Designing a minibinder against ribonuclease VapC

The binder covers a largely helical surface of ribonuclease VapC from Actinomycetota, where leucines, prolines and alanines lie beside acidic side chains and an acidic loop. It has 74 residues and meets this surface mainly through its second and third helices. All structures and outcomes here are computed predictions, and none comes from an assay.

Target: MTVVVDTNVVLAALDPHDEEHARALAWYDLVDEDLVTTPLAVAEMDYLVARRSGRPGTQLLMTDLEAGALQVRWWATAMIETLAIARRWPELGLTDASLLALAPVVRTDRIATFDRRHFDAPRTADGDHFTLLP

Starting binder: MSEEIEKYFERGRVHKLLARLFRRYYKKVKEKGLSDEERDKLFEIVANVYTEIVERYKSGELDEEILEELIGRV

Backbone model:
């Protein structure tokens, strides 16, 4: 099974000062699904990790990506689909919209995020709520 | 290659290895009462250890003895 992973979960896992660090690590310890994300989320992770934790933080992120801990996906129509979602849900940024675009591509309704409000209104193709983790 | 090591690297499950390193970090910070400077140094060690483990796996130079020695540095 597959989980679409938001920036804030990765930030929390990589930063021991993050208020959600312990929750992110506990989830990492339990999760046994493929973790996927988009290049937009990775760019956001990199920017914020560098600001919070400097070079050791970006080293952790790059090592994660090289080892395949997060699979980064960008398909041929990804930008068009992301823009359509961002226009439908104007309160979402392009990063969050890209995660919603990714979910049906990898056939999941599961999103890992600490910002539940952004993902409450959008729906899966079947009309259901996303399953929000942890 | 050991079954333990392959469980971390099969299908990208290295997030479990990172969680193991940060549990050791957190335990040491709490039990030893580390200063901010000592916490920063330990964080650098976590980053370096994690990278070393991944690099050794990719080069075929990682076994359980080396893995546990590297983890023990945190």
């Amino acid at each position: 099974m597959t989980v679409v992973v938001d920036t804030n979960v990765v930030l929390a896992a990589l930063d021991p000062h993050d208020e959600e660090h312990a929750r992110a690590l506990a989830w990492y310890d339990l999760v046994d699904e493929d973790l996927v994300t988009t290049p937009l989320a990775v760019a956001e992770m990199d920017y914020l990790v560098a600001r919070r934790s400097g070079r050791p933080g970006t080293q952790l992120l790059m090592t994660d990506l090289e080892a395949g801990a997060l699979q980064v996906r960008w398909w041929a129509t990804a930008m068009i689909e992301t823009l359509a979602i961002a226009r439908r849900w104007p309160e979402l940024g392009l990063t969050d919209a890209s995660l919603l675009a990714l979910a049906p591509v990898v056939r999941t309704d599961r999103i890992a995020t600490f910002d539940r409000r952004h993902f409450d209104a959008p729906r899966t193709a079947d009309g259901d709520h996303f399953t929000l983790l942890p | 290659m050991s079954e333990e090591i392959e469980k971390y690297f099969e299908r990208g499950r290295v997030h479990k290895l990172l969680a193991r390193l940060f549990r050791r970090y957190y335990k040491k910070v709490k039990e030893k009462g580390l200063s901010d400077e000592e916490r920063d140094k330990l964080f650098e060690i976590v980053a370096n250890v994690y990278t070393e483990i991944v690099e050794r796996y990719k080069s075929g130079e990682l076994d359980e003895e080396i893995l546990e020695e590297l983890i023990g540095r945190v």

Each variant changes the reference, the best binder so far, and is compared with it. Changes carry forward only when a variant becomes the reference.

1. Problem: What does R13D, in helix 2, do? Solution: It is strongly disfavored by the calculation. Binder R13 forms salt bridges with target D32 and D34 and hydrogen-bonds to the D32 backbone. With aspartate, the binder cannot be placed reliably, plausibly because a short acidic side chain now faces an acidic patch.

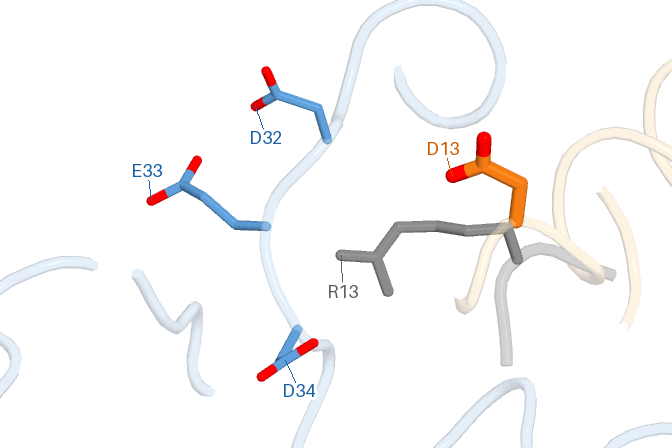
R13D with target D32, E33 and D34; in close-ups the old side chain is gray, the new one orange and target residues blue. The close-ups each come from a single predicted structure, whose polar contacts are dashed; the description keeps to bonds found in a majority of the models.

2. Problem: What about R13E, with A47I in helix 3? Solution: The calculation has no clear preference. Binder E13 gives up the salt bridges and sits near the like charge of target D32, while binder I47 still rests against target P56, Q59 and L60. Binder K16 trades its backbone hydrogen bonds for a salt bridge to target D32, which, like the larger isoleucine, may compensate.

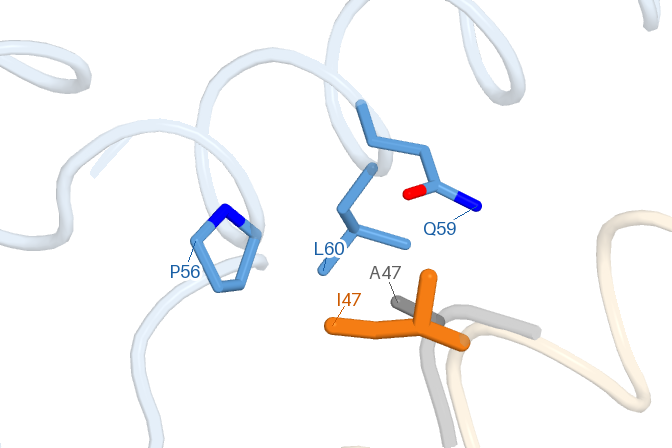
A47I with target P56, Q59 and L60.

3. Problem: How does K16E, in helix 2, fare? Solution: The calculation strongly disfavors it. The lysine donates hydrogen bonds to the backbone of target Y28, D29 and V31. Glutamate cannot do this, which probably explains why no dependable binding arrangement emerges.

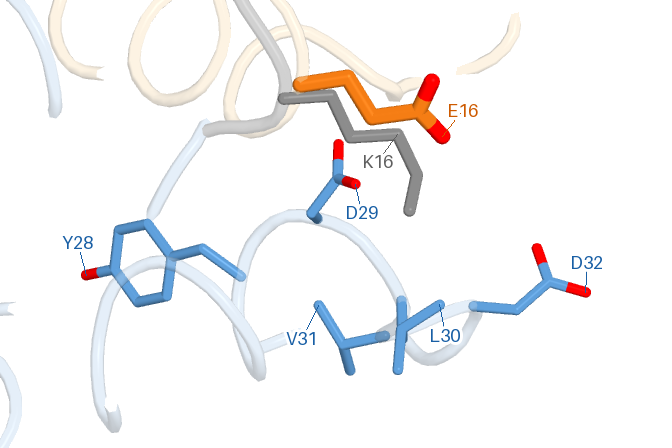
K16E with target Y28 through D32.

4. Problem: What follows from R11D in a loop and K58D in helix 3? Solution: The pair is heavily disfavored, and the binder's placement becomes uncertain. In the reference, binder R11 pairs with target D34, and binder K58 grazes target E66. Either new aspartate could be repelled by its acidic neighbor.

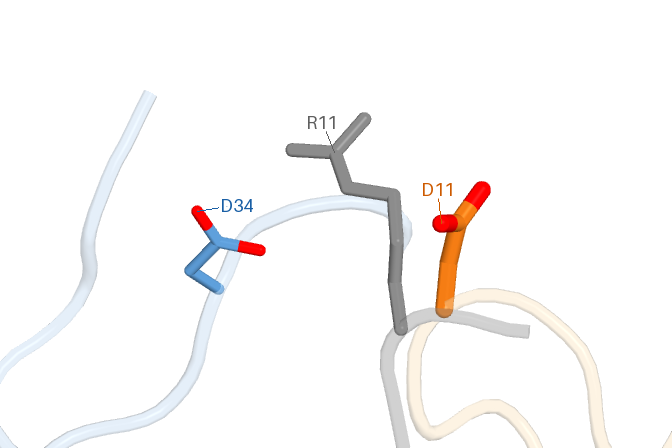
R11D with target D34.

5. Problem: And V54E, in helix 3? Solution: It is strongly disfavored. The valine lies against target T63 and A67, whereas glutamate yields no convincing complex. Burying a charge at this small, uncharged contact is probably costly.

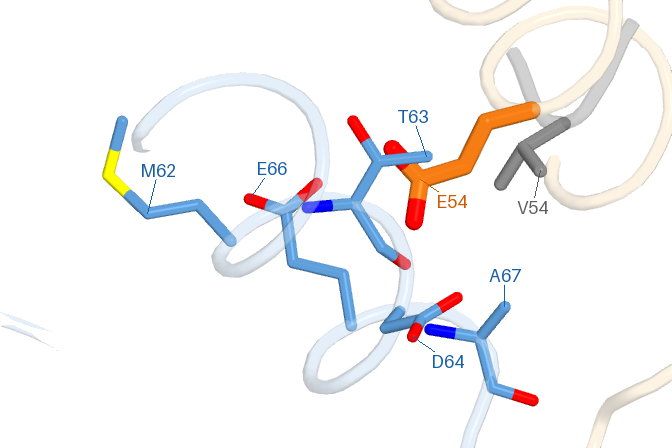
V54E, laid onto the earlier design's pose, with target T63, D64, E66 and A67.

6. Problem: What happens with G12V, in the loop before helix 2? Solution: The calculation disfavors it. Glycine brushes target A67, G68 and A69, but valine finds no lasting contact, and binder K16 loses its bond to the target Y28 backbone. The loop may need glycine's flexibility or small size.

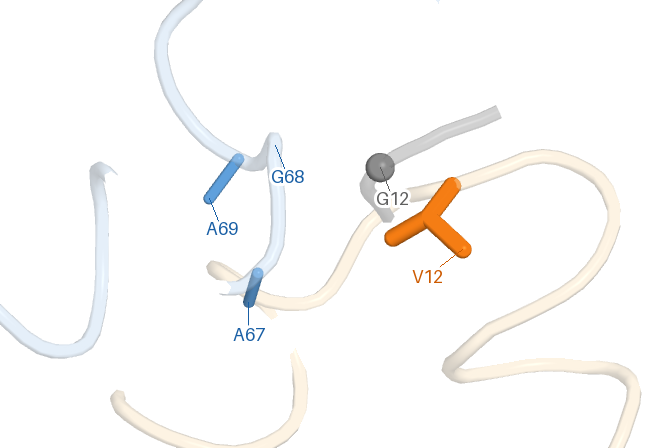
G12V with target A67, G68 and A69.

7. Problem: How does R11W, in the same loop, compare? Solution: It is disfavored. The salt bridge to target D34 dwindles to a glancing contact, and binder K16 lets go of the target Y28 backbone. Aromatic bulk seems a poor substitute for positive charge here.

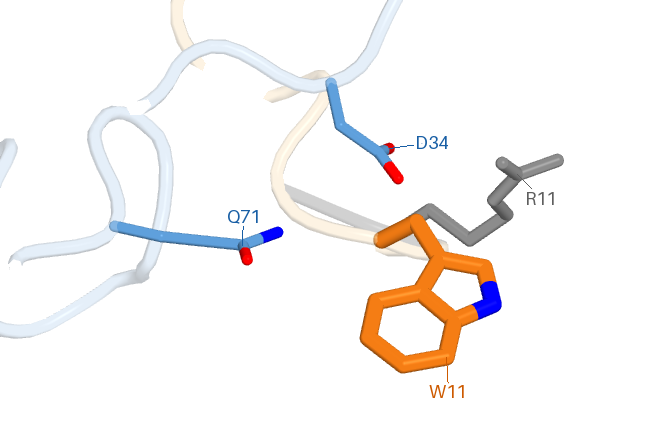
R11W with target D34 and Q71.

8. Problem: What if G12E comes with F22M, in helix 2? Solution: The calculation heavily disfavors the combination. Methionine keeps the phenylalanine's contacts with target L14 and L25 but drops P16, H21 and L60. Binder E12 skims target D32, and binder R13 loses its bridge to target D34. Repulsion or thinner packing could be responsible.

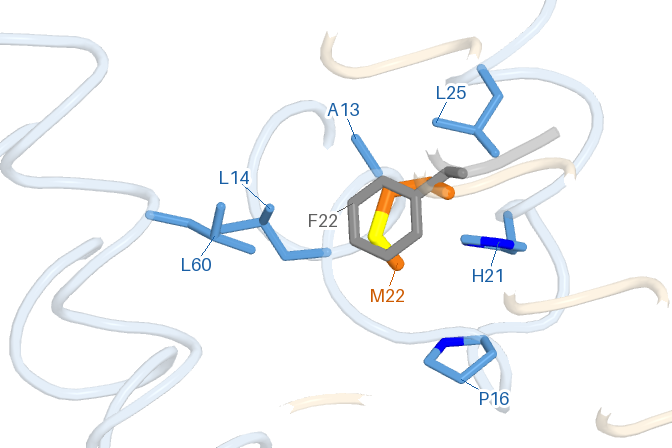
F22M with target L14, P16, H21, L25 and L60.

9. Problem: What does Y50H do in helix 3? Solution: It is favored by the calculation and becomes the reference. Like tyrosine, histidine sits against target L60, T63 and D64 and hydrogen-bonds to D64. These matching contacts do not explain the gain.

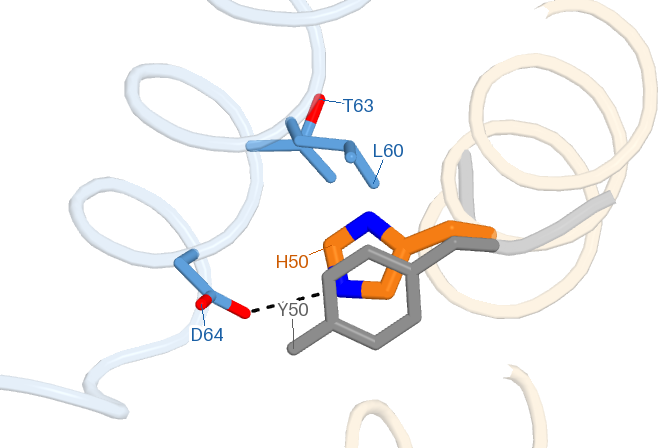
Y50H with target L60, T63 and D64.

10. Problem: How does F22M fare alongside D40E, in helix 3? Solution: The pair is favored and carried forward. Binder M22 touches target P16, H21 and L25, leaving L14 and L60, while binder L18 gains target L14 and D64. Binder E40 lacks the aspartate's faint contact with target H17. Neither change is isolated, but methionine is evidently tolerable, which casts suspicion on G12E in variant 8.

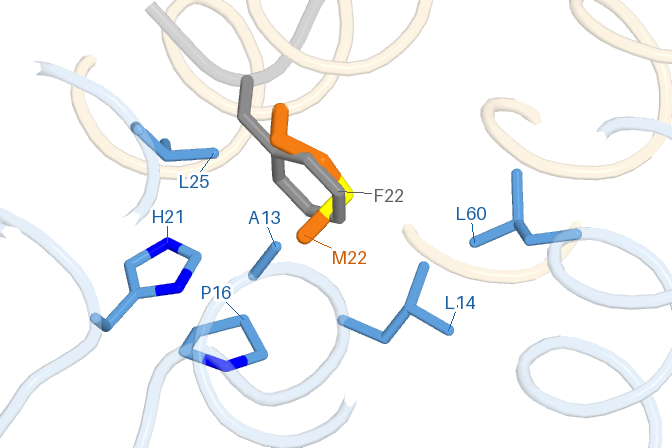
F22M with target L14, P16, H21, L25 and L60.

11. Problem: What comes of L18M and A19L, neighbors in helix 2? Solution: They are strongly disfavored. Binder M18 retains target L14 and D64, and binder L19 adds target L25 to its contact with Y28. However, binder R13 loses its packing against target D32 and E33 and its backbone bond. Extra bulk may pry the helix from the acidic loop.

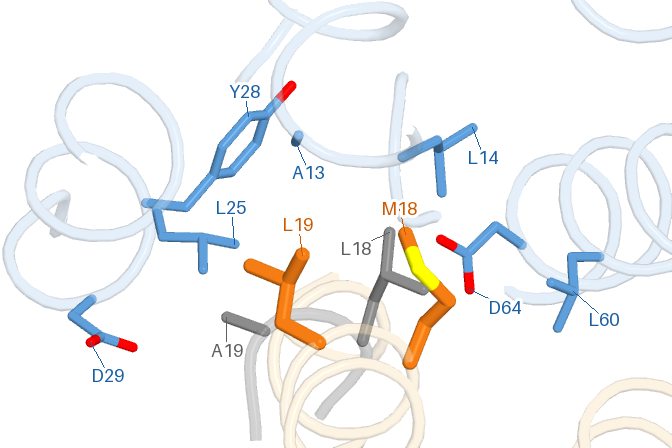
L18M and A19L with target L14, L25, Y28 and D64.

12. Problem: What about R13Q with L18R? Solution: The calculation rates them about level with the reference, which stays. Binder Q13 keeps only the bond to the target D32 backbone. Binder R18 exchanges target L14 for Y28 and forms a salt bridge with D64, while binder K16 swaps backbone bonds for a bridge to target D32. New charge pairs may offset the lost ones.

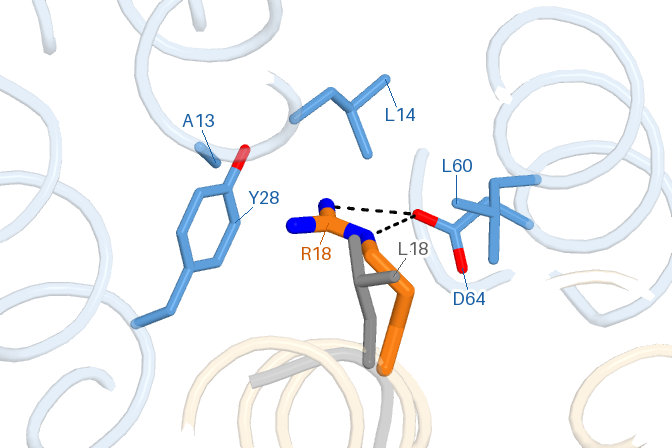
L18R with target L14, Y28 and D64.

13. Problem: How does Y26D, further along helix 2, turn out? Solution: The calculation favors it, making it the reference. Tyrosine only grazes target H21, whereas aspartate hydrogen-bonds to it, and binder L18 and V46 both gain target L60. A short hydrogen-bond acceptor appears to suit this histidine better than a large ring.

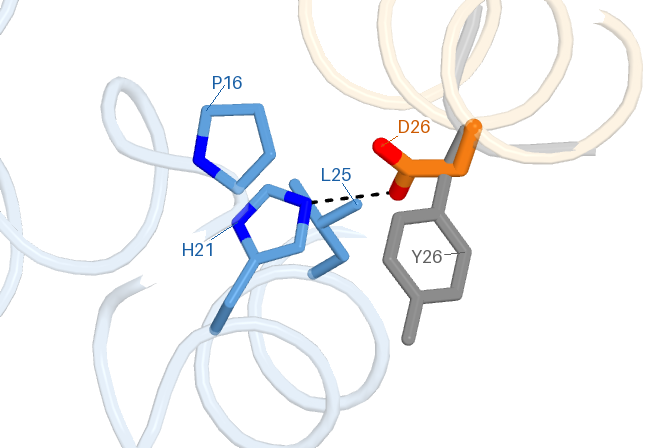
Y26D with target P16, H21 and L25.

14. Problem: What do F43V and H50T do to helix 3? Solution: The variant is heavily disfavored. Binder V43 keeps target P56 and L60 but no longer reaches S53 or G57. Binder T50 touches only target T63, losing L60 and the bond to D64. Both side chains look too short, though their effects cannot be separated.

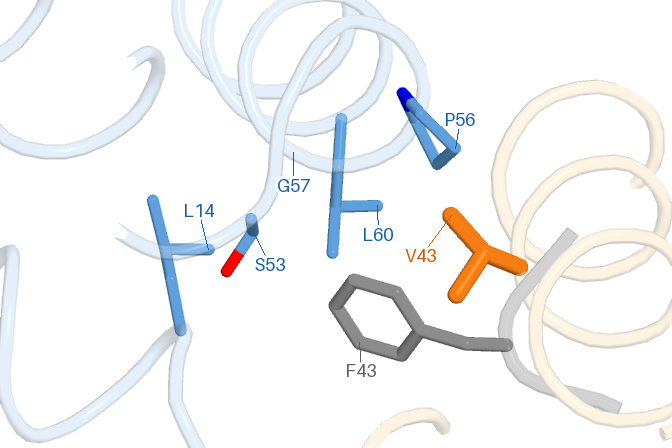
F43V with target S53, P56, G57 and L60.

15. Problem: And E44W with K58R, in the same helix? Solution: The calculation strongly disfavors them. Where glutamate meets only target P56, tryptophan also covers S53, G57 and L60. Arginine replaces the lysine's salt bridge to target E66 with packing and a backbone bond. The binder shifts, and its R13 loses packing against target D32 and E33, suggesting that local gains cost the overall fit.

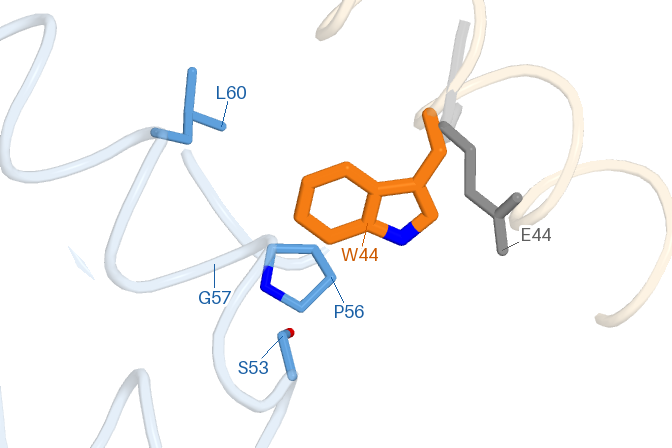
E44W, with the old binder laid onto the new pose, beside target S53, P56, G57 and L60.

16. Problem: What results from V14T and R23M, in helix 2? Solution: They are favored and join the reference. Binder T14 keeps target A67, leaves A69 and hydrogen-bonds to D64, using a hydroxyl that valine lacks. Binder M23 replaces a salt bridge to target D29 with packing against L25 and D29. Either change may account for the gain.

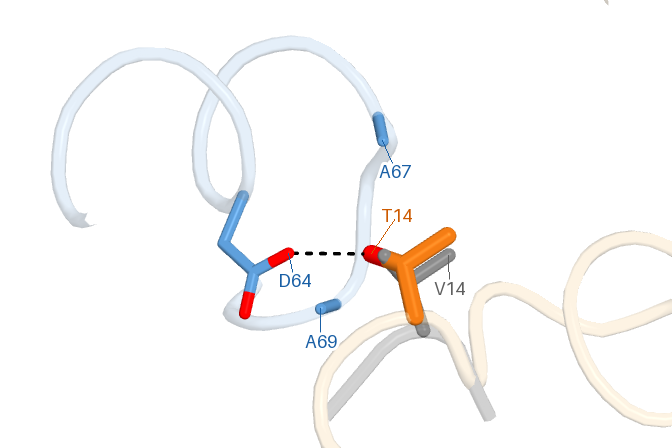
V14T with target D64, A67 and A69.

17. Problem: How do M22I and V54L compare? Solution: The calculation disfavors them. Binder I22 keeps target L25 but trades P16 for L14, and binder L54 extends from target T63 to E66 and A67. Binder F43 gains target P16 but loses S53 and G57, so the altered shapes may disturb packing elsewhere.

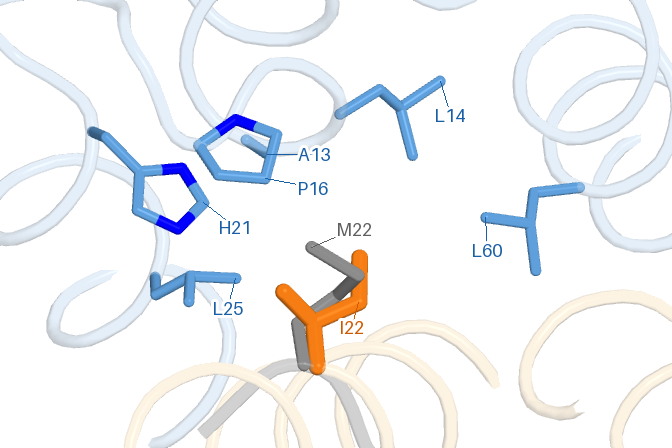
M22I with target L14, P16 and L25.

The best design is variant 16, carrying V14T, F22M, R23M, Y26D, D40E and Y50H. The calculation strongly favors it over the start and predicts its interface with confidence.

Final binder: MSEEIEKYFERGRTHKLLARLMMRYDKKVKEKGLSDEEREKLFEIVANVHTEIVERYKSGELDEEILEELIGRV

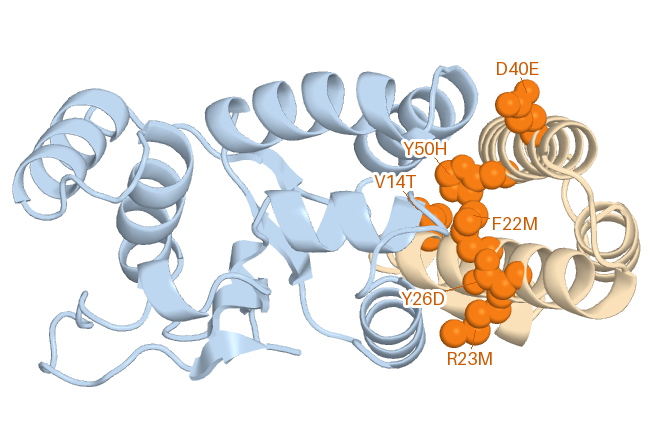
The final complex, with the target pale blue, the binder pale orange and side chains that differ from the start as orange spheres.

What, then, does this target want? Around its acidic loop, the predictions favor positive side chains: binder R11 and R13 for charge pairing, and K16 for bonds to the backbone. Acidic replacements there are generally disfavored, and losing R13 is tolerated only alongside another change. They also favor keeping binder G12.

Across the nonpolar surface, the predictions favor hydrophobic side chains of fitting size: binder L18, a small A19, M22, M23, a large F43 and a compact V54. The preferred design adds hydrogen-bonding partners, with binder T14 and H50 facing target D64 and binder D26 facing target H21. The predictions argue against glutamate at binder position 54, shrinking positions 43 and 50 together, and added bulk that wins local contacts while loosening the hold on the acidic loop.